The target was ribosome-binding factor A from Alphaproteobacteria: MPSKSRRPQSATGPSQRQLRVGETLRHALSEILMREDFFDPDLANVSITISEISVSPDLANARVYTMPLGGVNIELVLPALNRLAPVIQSLVAKKVHLRRTPRLRFLLDDSFENAARMNKLFAAIRQE

The starting design was a 79-residue minibinder: NLEKEAVLALAKFLKKKSPEAFREFLQFYMQEMGQYAYEESEKAYEKGYDEYYDYYYEDNEEYKNFVEMFESFFKIAKQ

Folding the sequences together gives this model.
């Protein structure tokens, strides 16, 4: 039996089940956030990108890292997503056939915003 | 439950009278009830639940009511 390396937690990382549930959630959430009307003006006409989903070992909870694209008021959008988390979870549960649909918590991922800002800058330079 | 039935009857009435009033009512209801459910979840979290192991929504009555009302409103909106 091979000895575990001294503590990178990443030596084992998330289980295959966590990874599969995460990808199932990512696909379903992307469709739901694009297509569904939540009757919430803070989500009207916003583009939300899900960058990463971290599913707990018991598959009961998921952290959904989100990147609001271009001009989106994250200070309004993120609270709106968390207010609607139970509704969003219910929609996911109807769209996918998981034994247990995780409870969702939406968090900000600002690393993609920095990359998107650089891409816009490069695009603006190229237009000259 | 009579309270839920009254709210749904009002939503149906508003949809017939004014689509704009219907949508404003739904937005108000969803934001107020969603905010309430969120605040109750945060109180449970502060009482020592691990953020990865929060209780299921099925055990939280406020979340269940919120989800049921959304589903009912969605059906009404699509009629």
């Amino acid at each position: 039996m091979p000895s575990k390396s001294r503590r990178p937690q990443s030596a084992t990382g998330p289980s295959q089940r966590q990874l599969r549930v995460g990808e199932t959630l990512r696909h379903a959430l992307s469709e739901i956030l694009m297509r569904e009307d939540f009757f919430d003006p803070d989500l009207a006409n916003v583009s939300i990108t899900i960058s990463e989903i971290s599913v707990s070992p018991d598959l009961a909870n998921a952290r959904v890292y989100t990147m609001p694209l271009g001009g989106v008021n994250i200070e309004l959008v993120l609270p709106a997503l968390n207010r609607l988390a139970p509704v969003i979870q219910s929609l996911v549960a109807k769209k996918v056939h998981l034994r247990r649909t995780p409870r969702l918590r939406f968090l900000l991922d600002d690393s993609f915003e920095n990359a998107a800002r650089m891409n816009k800058l490069f695009a603006a330079i190229r237009q000259e | 439950n009579l309270e839920k039935e009254a709210v749904l009857a009002l939503a149906k009435f508003l949809k017939k009278k004014s689509p704009e009033a219907f949508r404003e009512f739904l937005q108000f209801y969803m934001q107020e009830m969603g905010q309430y459910a969120y605040e109750e979840s945060e109180k449970a979290y502060e009482k020592g639940y691990d953020e990865y192991y929060d209780y299921y929504y099925e055990d939280n009555e406020e979340y269940k009511n919120f989800v049921e009302m959304f589903e009912s409103f969605f059906k009404i909106a699509k009629q």

The site combined a nonpolar patch (target Phe38 and Phe39 in a loop, Pro86 and Val87 in a helix) with charged surroundings: Asp37, Asp40, Arg83, Lys94 and the strand residues Arg63, Arg103 and Arg105. The binder met it with helices 2 and 3 and their connecting loop. All structures were computed, and changes in binding are a model's estimates, not measurements.

## Mutant 1: S41D, F66D

Together, S41D and F66D were predicted to weaken binding. In the starting binder, Ser41 hydrogen-bonded to target Arg103, and Phe66 covered target Pro86 and Val87. The mutant could not be placed reliably. A charge against that nonpolar surface may have been costly, though either mutation could be responsible.

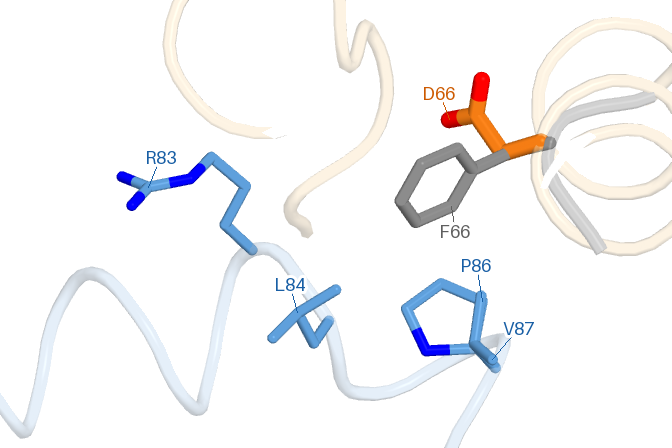
F66D beside target Pro86 and Val87, with the old side chain gray, the new one orange and target residues blue. The close-ups each come from a single predicted structure, whose polar contacts are dashed; a bond that most other predictions lack is treated as absent in the text.

## Mutant 2: R23I, E71Q

R23I with E71Q gave a predicted loss. Binder Arg23 had paired with target Asp37, and Glu71 with target Lys94 while hydrogen-bonding to Ser90. No dependable pose emerged, perhaps because neutral replacements could form neither salt bridge.

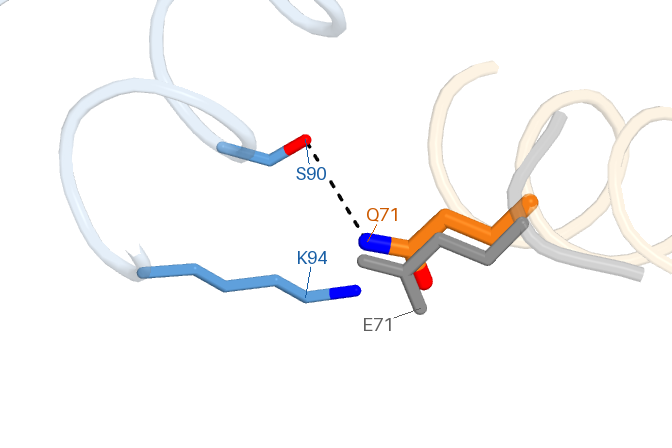
E71Q with target Ser90 and Lys94.

## Mutant 3: Q27S

Q27S was predicted to be helpful and entered the parent sequence. The helix 2 glutamine had rested against target Phe39 and Pro41. Serine kept the proline contact and hydrogen-bonded to the Phe39 backbone, suggesting that a short polar side chain suited this loop.

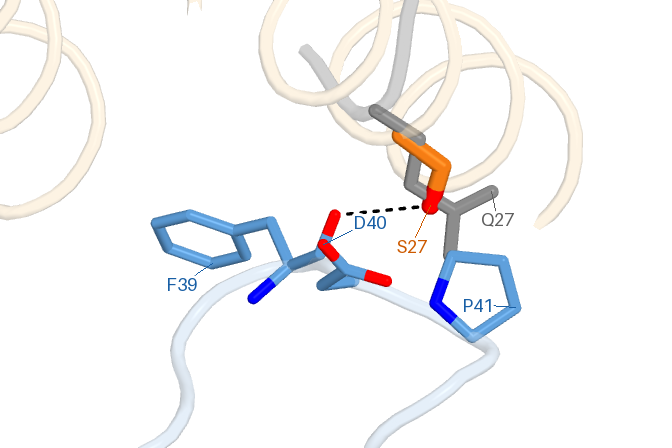
Q27S beside target Phe39, Asp40 and Pro41.

## Mutant 4: L26A, S72E

L26A and S72E brought a predicted gain, and both were kept. Alanine in helix 2 still touched target Phe39, as leucine had, while position 72 in helix 3 had no lasting partner before or after. These contacts left the gain unexplained.

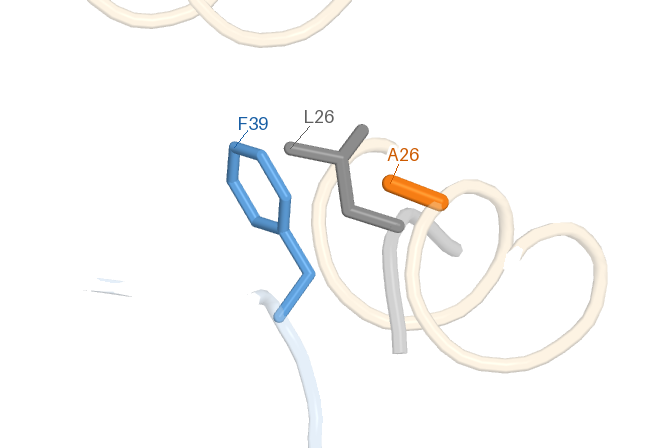
L26A next to target Phe39.

## Mutant 5: A26I, Q35E, Y45Q

The helix 2 mutations A26I, Q35E and Y45Q were predicted to be harmful together. Binder Glu35 gained a salt bridge to target Arg83, but Gln45 only grazed target Arg105, where tyrosine had packed. Ile26 still met target Phe39, while binder Phe73 lost it. The lost packing may have outweighed the new charge pair.

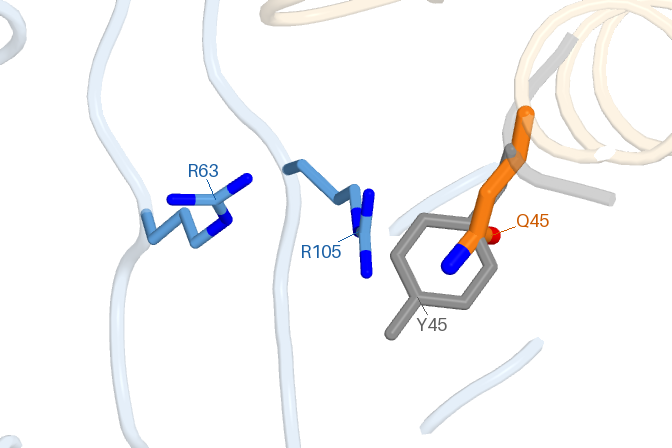
Y45Q with target Arg63 and Arg105.

## Mutant 6: S41R, E58V

S41R plus E58V was predicted to strengthen binding, and both joined the parent sequence. Neither position had held a steady contact in the parent. Arg41 now reached from helix 2 to hydrogen-bond with the backbone of target Asn82, and binder Phe22 picked up target Phe39. The arginine's reach plausibly helped, although Val58, still unengaged in the loop, may have contributed indirectly.

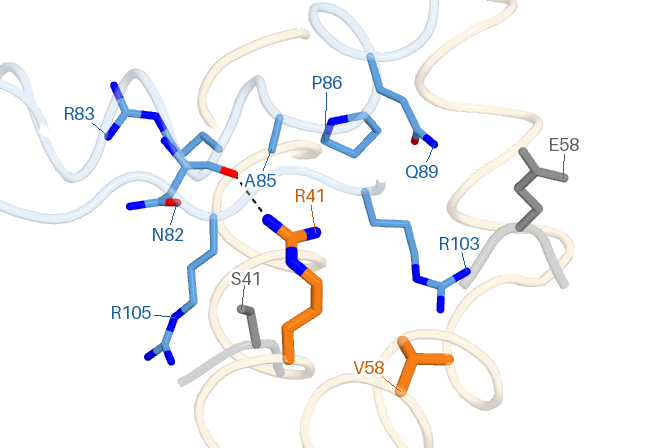
S41R and E58V with target residues including Asn82, Arg83 and Arg103.

## Mutant 7: Q31E, Y38N, E71Q

A large predicted loss followed Q31E, Y38N and E71Q. In the parent, Gln31 hydrogen-bonded to target Asp40, Tyr38 lay against target Asn82, and Glu71 paired with target Lys94. The mutant had no trustworthy pose. Repulsion from Asp40 may have compounded the removal of a ring and a salt bridge.

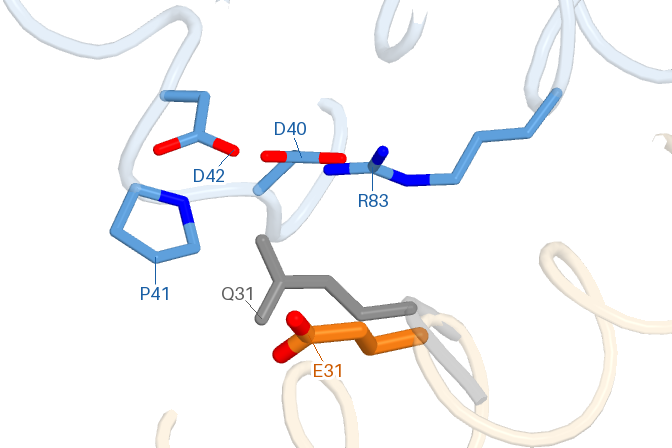
Q31E near target Asp40, Asp42 and Arg83.

## Mutant 8: Q35E

On its own, Q35E was predicted to weaken binding. Glutamate leaned on target Arg83 as glutamine had, this time without a salt bridge. Binder Tyr53 gained contact with target Arg103, but Phe22 left target Phe39 and Glu51 lost its salt bridge to target Arg63, so the cost may have been indirect.

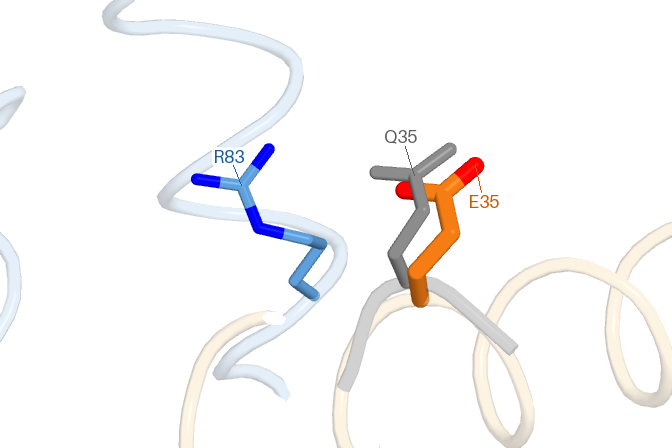
Q35E beside target Arg83.

## Mutant 9: Y52S, F73I

Y52S and F73I were predicted to be harmful as a pair. Serine gave up the loop tyrosine's faint contacts with target Ser56, Asp58 and Asn61, and Ile73 scarcely reached target Phe39, which phenylalanine had covered. The binder shifted, its Arg41 exchanging the backbone of target Asn82 for that of Leu104. Either ring may have steadied the earlier arrangement.

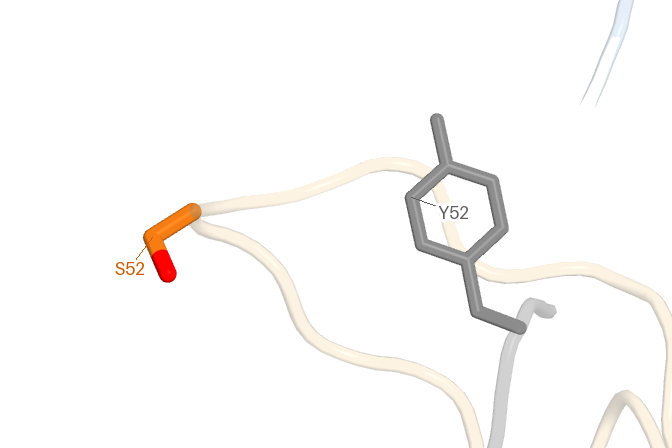
Y52S, with the old binder overlaid on the new pose and no target residue near enough to draw.

## Mutant 10: G34A, Y52D

G34A with Y52D produced a large predicted loss. Binder Gly34 had only brushed target Arg83, and Tyr52 the region around target Asp58. Without a reliable mutant structure, crowding by the new methyl group and repulsion between aspartates remained guesses.

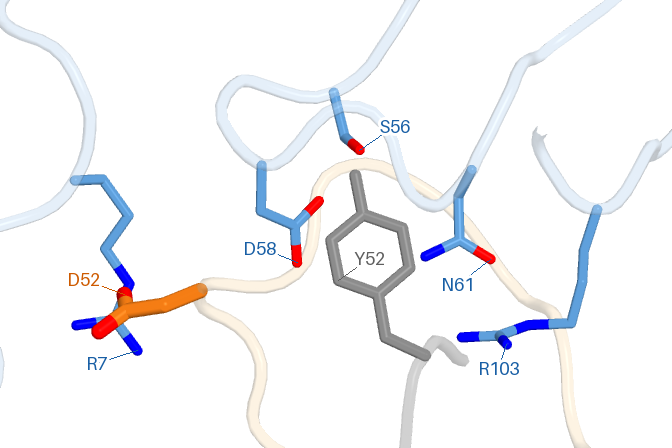
Y52D overlaid on the earlier pose, with target Ser56, Asp58 and Asn61.

## Mutant 11: Q35L, F66Y

Q35L and F66Y were predicted to weaken binding greatly. Binder Tyr66 kept target Pro86 and Val87, lost Leu84, and hydrogen-bonded to the Arg83 backbone. Leu35, however, hardly touched that arginine, and binder Gln31 let go of target Asp40. The new bond apparently could not offset a loosened helix 2.

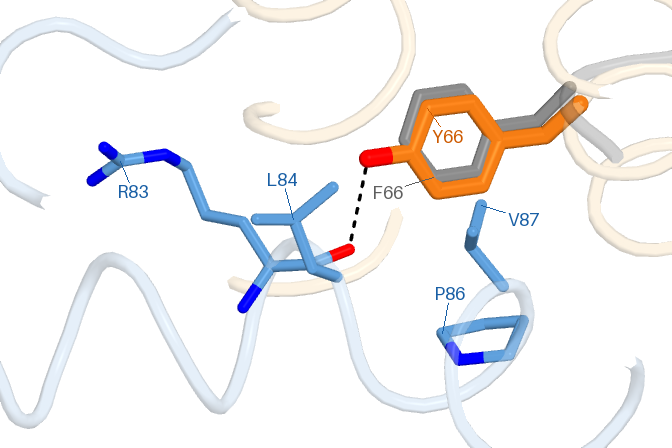
F66Y among target Arg83, Leu84, Pro86 and Val87.

## Mutant 12: R41K, F70L

Combining R41K and F70L was predicted to be very harmful. Binder Arg41 had bonded to target Asn82, and Phe70 had nestled among target Phe38, Phe39, Val87 and Leu91. The mutant's placement was uncertain, but both replacements are smaller and may have fallen short of those partners.

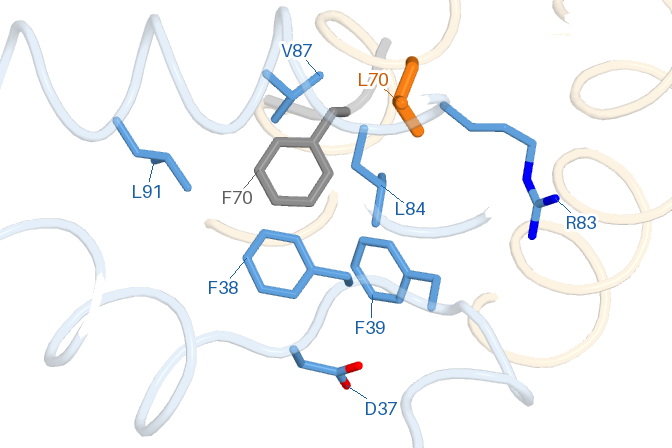
F70L with target Phe38, Phe39, Val87 and Leu91.

## Mutant 13: Y52R, F66Q

Y52R with F66Q was predicted to be harmless, but the parent sequence stayed as it was. Binder Arg52 found no steady partner. Gln66 preserved the packing against target Pro86 and Val87 and added a hydrogen bond to the Arg83 backbone, suggesting that a ring was dispensable here.

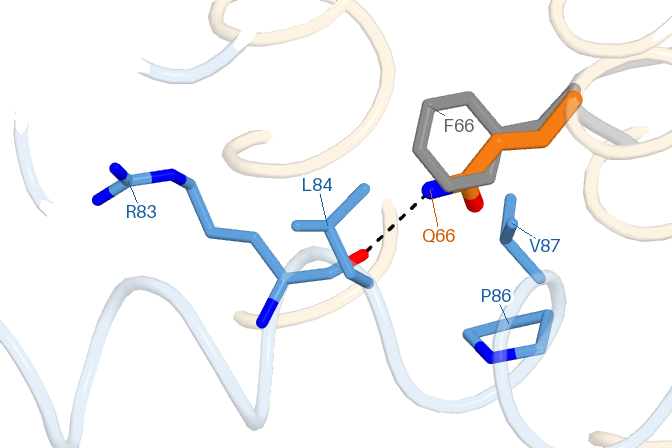
F66Q beside target Arg83, Pro86 and Val87.

## Mutant 14: Y38S, E42D, V67F

Y38S, E42D and V67F led to a steep predicted loss. In the parent, Tyr38 contacted target Asn82, Glu42 paired with target Arg105, and Val67 sat against target Pro86 and Ser90. No credible complex emerged. Shortening the first two side chains may have broken contacts, while enlarging the third may have caused crowding.

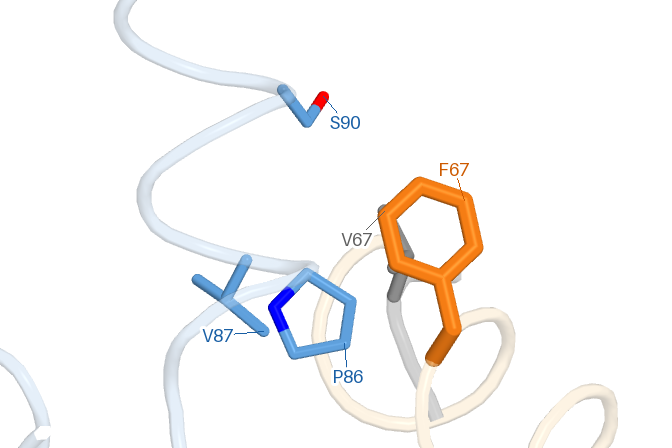
V67F with target Pro86, Val87 and Ser90.

## Mutant 15: S27W, Y45D

S27W and Y45D were predicted to weaken binding sharply. They removed the hydroxyl that bonded to the backbone of target Phe39 and the ring that lay on target Arg105. The pose was unresolved, but tryptophan may have been too bulky so near the target loop.

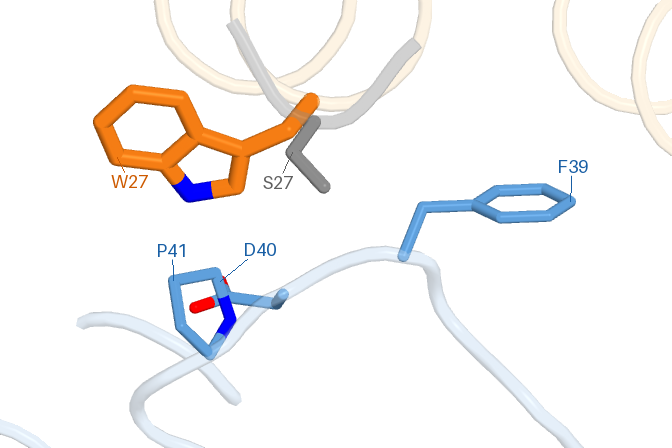
S27W near target Phe39, Asp40 and Pro41.

## Mutant 16: Y52E

Y52E alone gave a predicted loss. The tyrosine's light contacts vanished and the binder shifted, moving its Arg41 to target Leu104 and parting its Glu51 from target Arg63. Another negative charge may have suited this already acidic binder loop poorly.

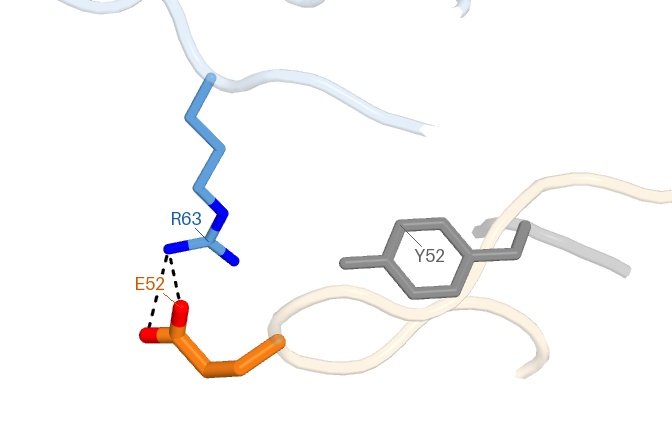
Y52E with target Arg63, the old binder overlaid on the new pose.

## Mutant 17: E20K, F70Y, F74L

E20K, F70Y and F74L were predicted to be helpful, and all three were carried forward. In helix 3, Tyr70 retained phenylalanine's nonpolar contacts and added a hydrogen bond to the backbone of target Asp37. Leu74 settled against target Phe39, which Phe74 had only skimmed, while binder Lys20, like the glutamate before it, stayed unengaged. The helix 3 changes offered the likeliest explanation, though neither was tested alone.

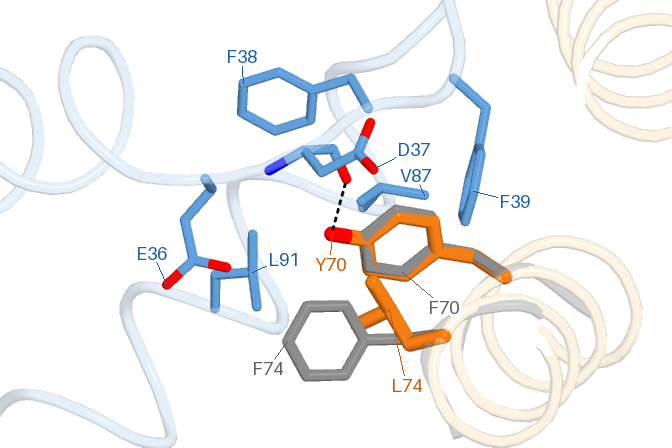
F70Y and F74L with target Asp37, Phe38, Phe39, Val87 and Leu91.

## Mutant 18: Q31K, Y52I

Q31K and Y52I left predicted binding about the same and were not adopted. Binder position 31 traded its hydrogen bond with target Asp40 for packing against Arg83, and Ile52 lost the tyrosine's contact with target Pro57. The new contact may have compensated for the losses.

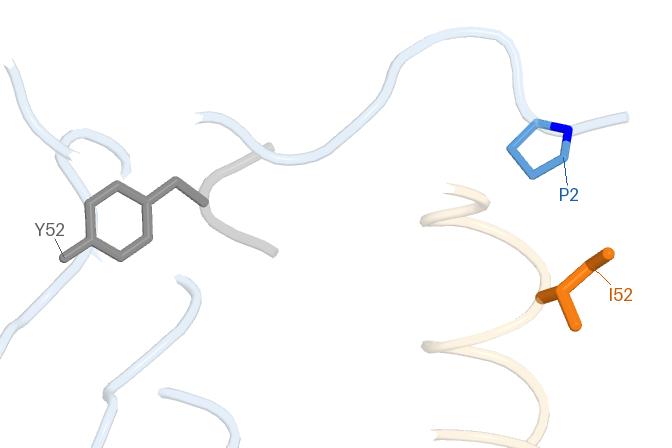
Y52I with target Pro2, the old binder overlaid on the new pose.

## What the predictions favored

The best design was mutant 17, a large predicted gain over the start, carrying E20K, L26A, Q27S, S41R, E58V, F70Y, S72E and F74L: NLEKEAVLALAKFLKKKSPKAFREFASFYMQEMGQYAYEEREKAYEKGYDEYYDYYYVDNEEYKNFVEMYEEFLKIAKQ

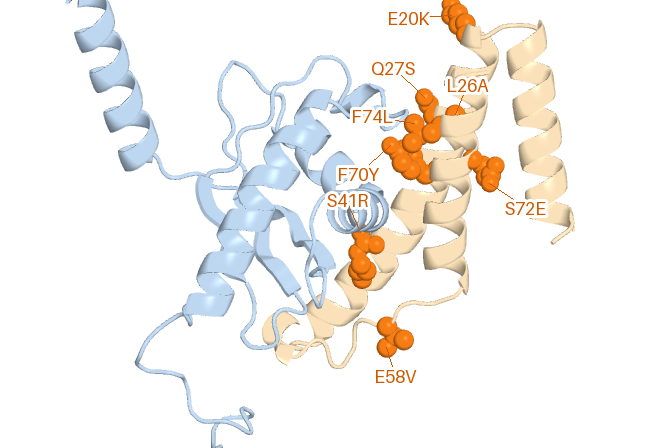
The final complex, with the target pale blue, the binder pale orange and mutated side chains as orange spheres.

The predictions favored enclosing target Phe39 with binder Phe22, Ala26, Tyr70, Phe73, Leu74 and Ala77, and covering the surface around target Pro86 with Tyr63, Phe66 and a compact Val67. They also favored hydrogen bonds to the target backbone, from a small serine at 27, a long arginine at 41 and an aromatic hydroxyl at 70. Around these, binder Arg23, Glu42, Glu51 and Glu71 paired with target Asp37, Arg105, Arg63 and Lys94 respectively, and binder Asp54 and Asp59 with target Arg103. The binder's Tyr38 and Tyr45 added aromatic packing.

The clearest thing to avoid was glutamate at binder position 35 or 52, each a predicted loss alone. Combined mutations argued less firmly against acids at 31 or 66, bulk at 27 or 67, and removing the rings at 38, 45, 70 or 73. A new polar contact tended to accompany a predicted gain when the surrounding packing survived.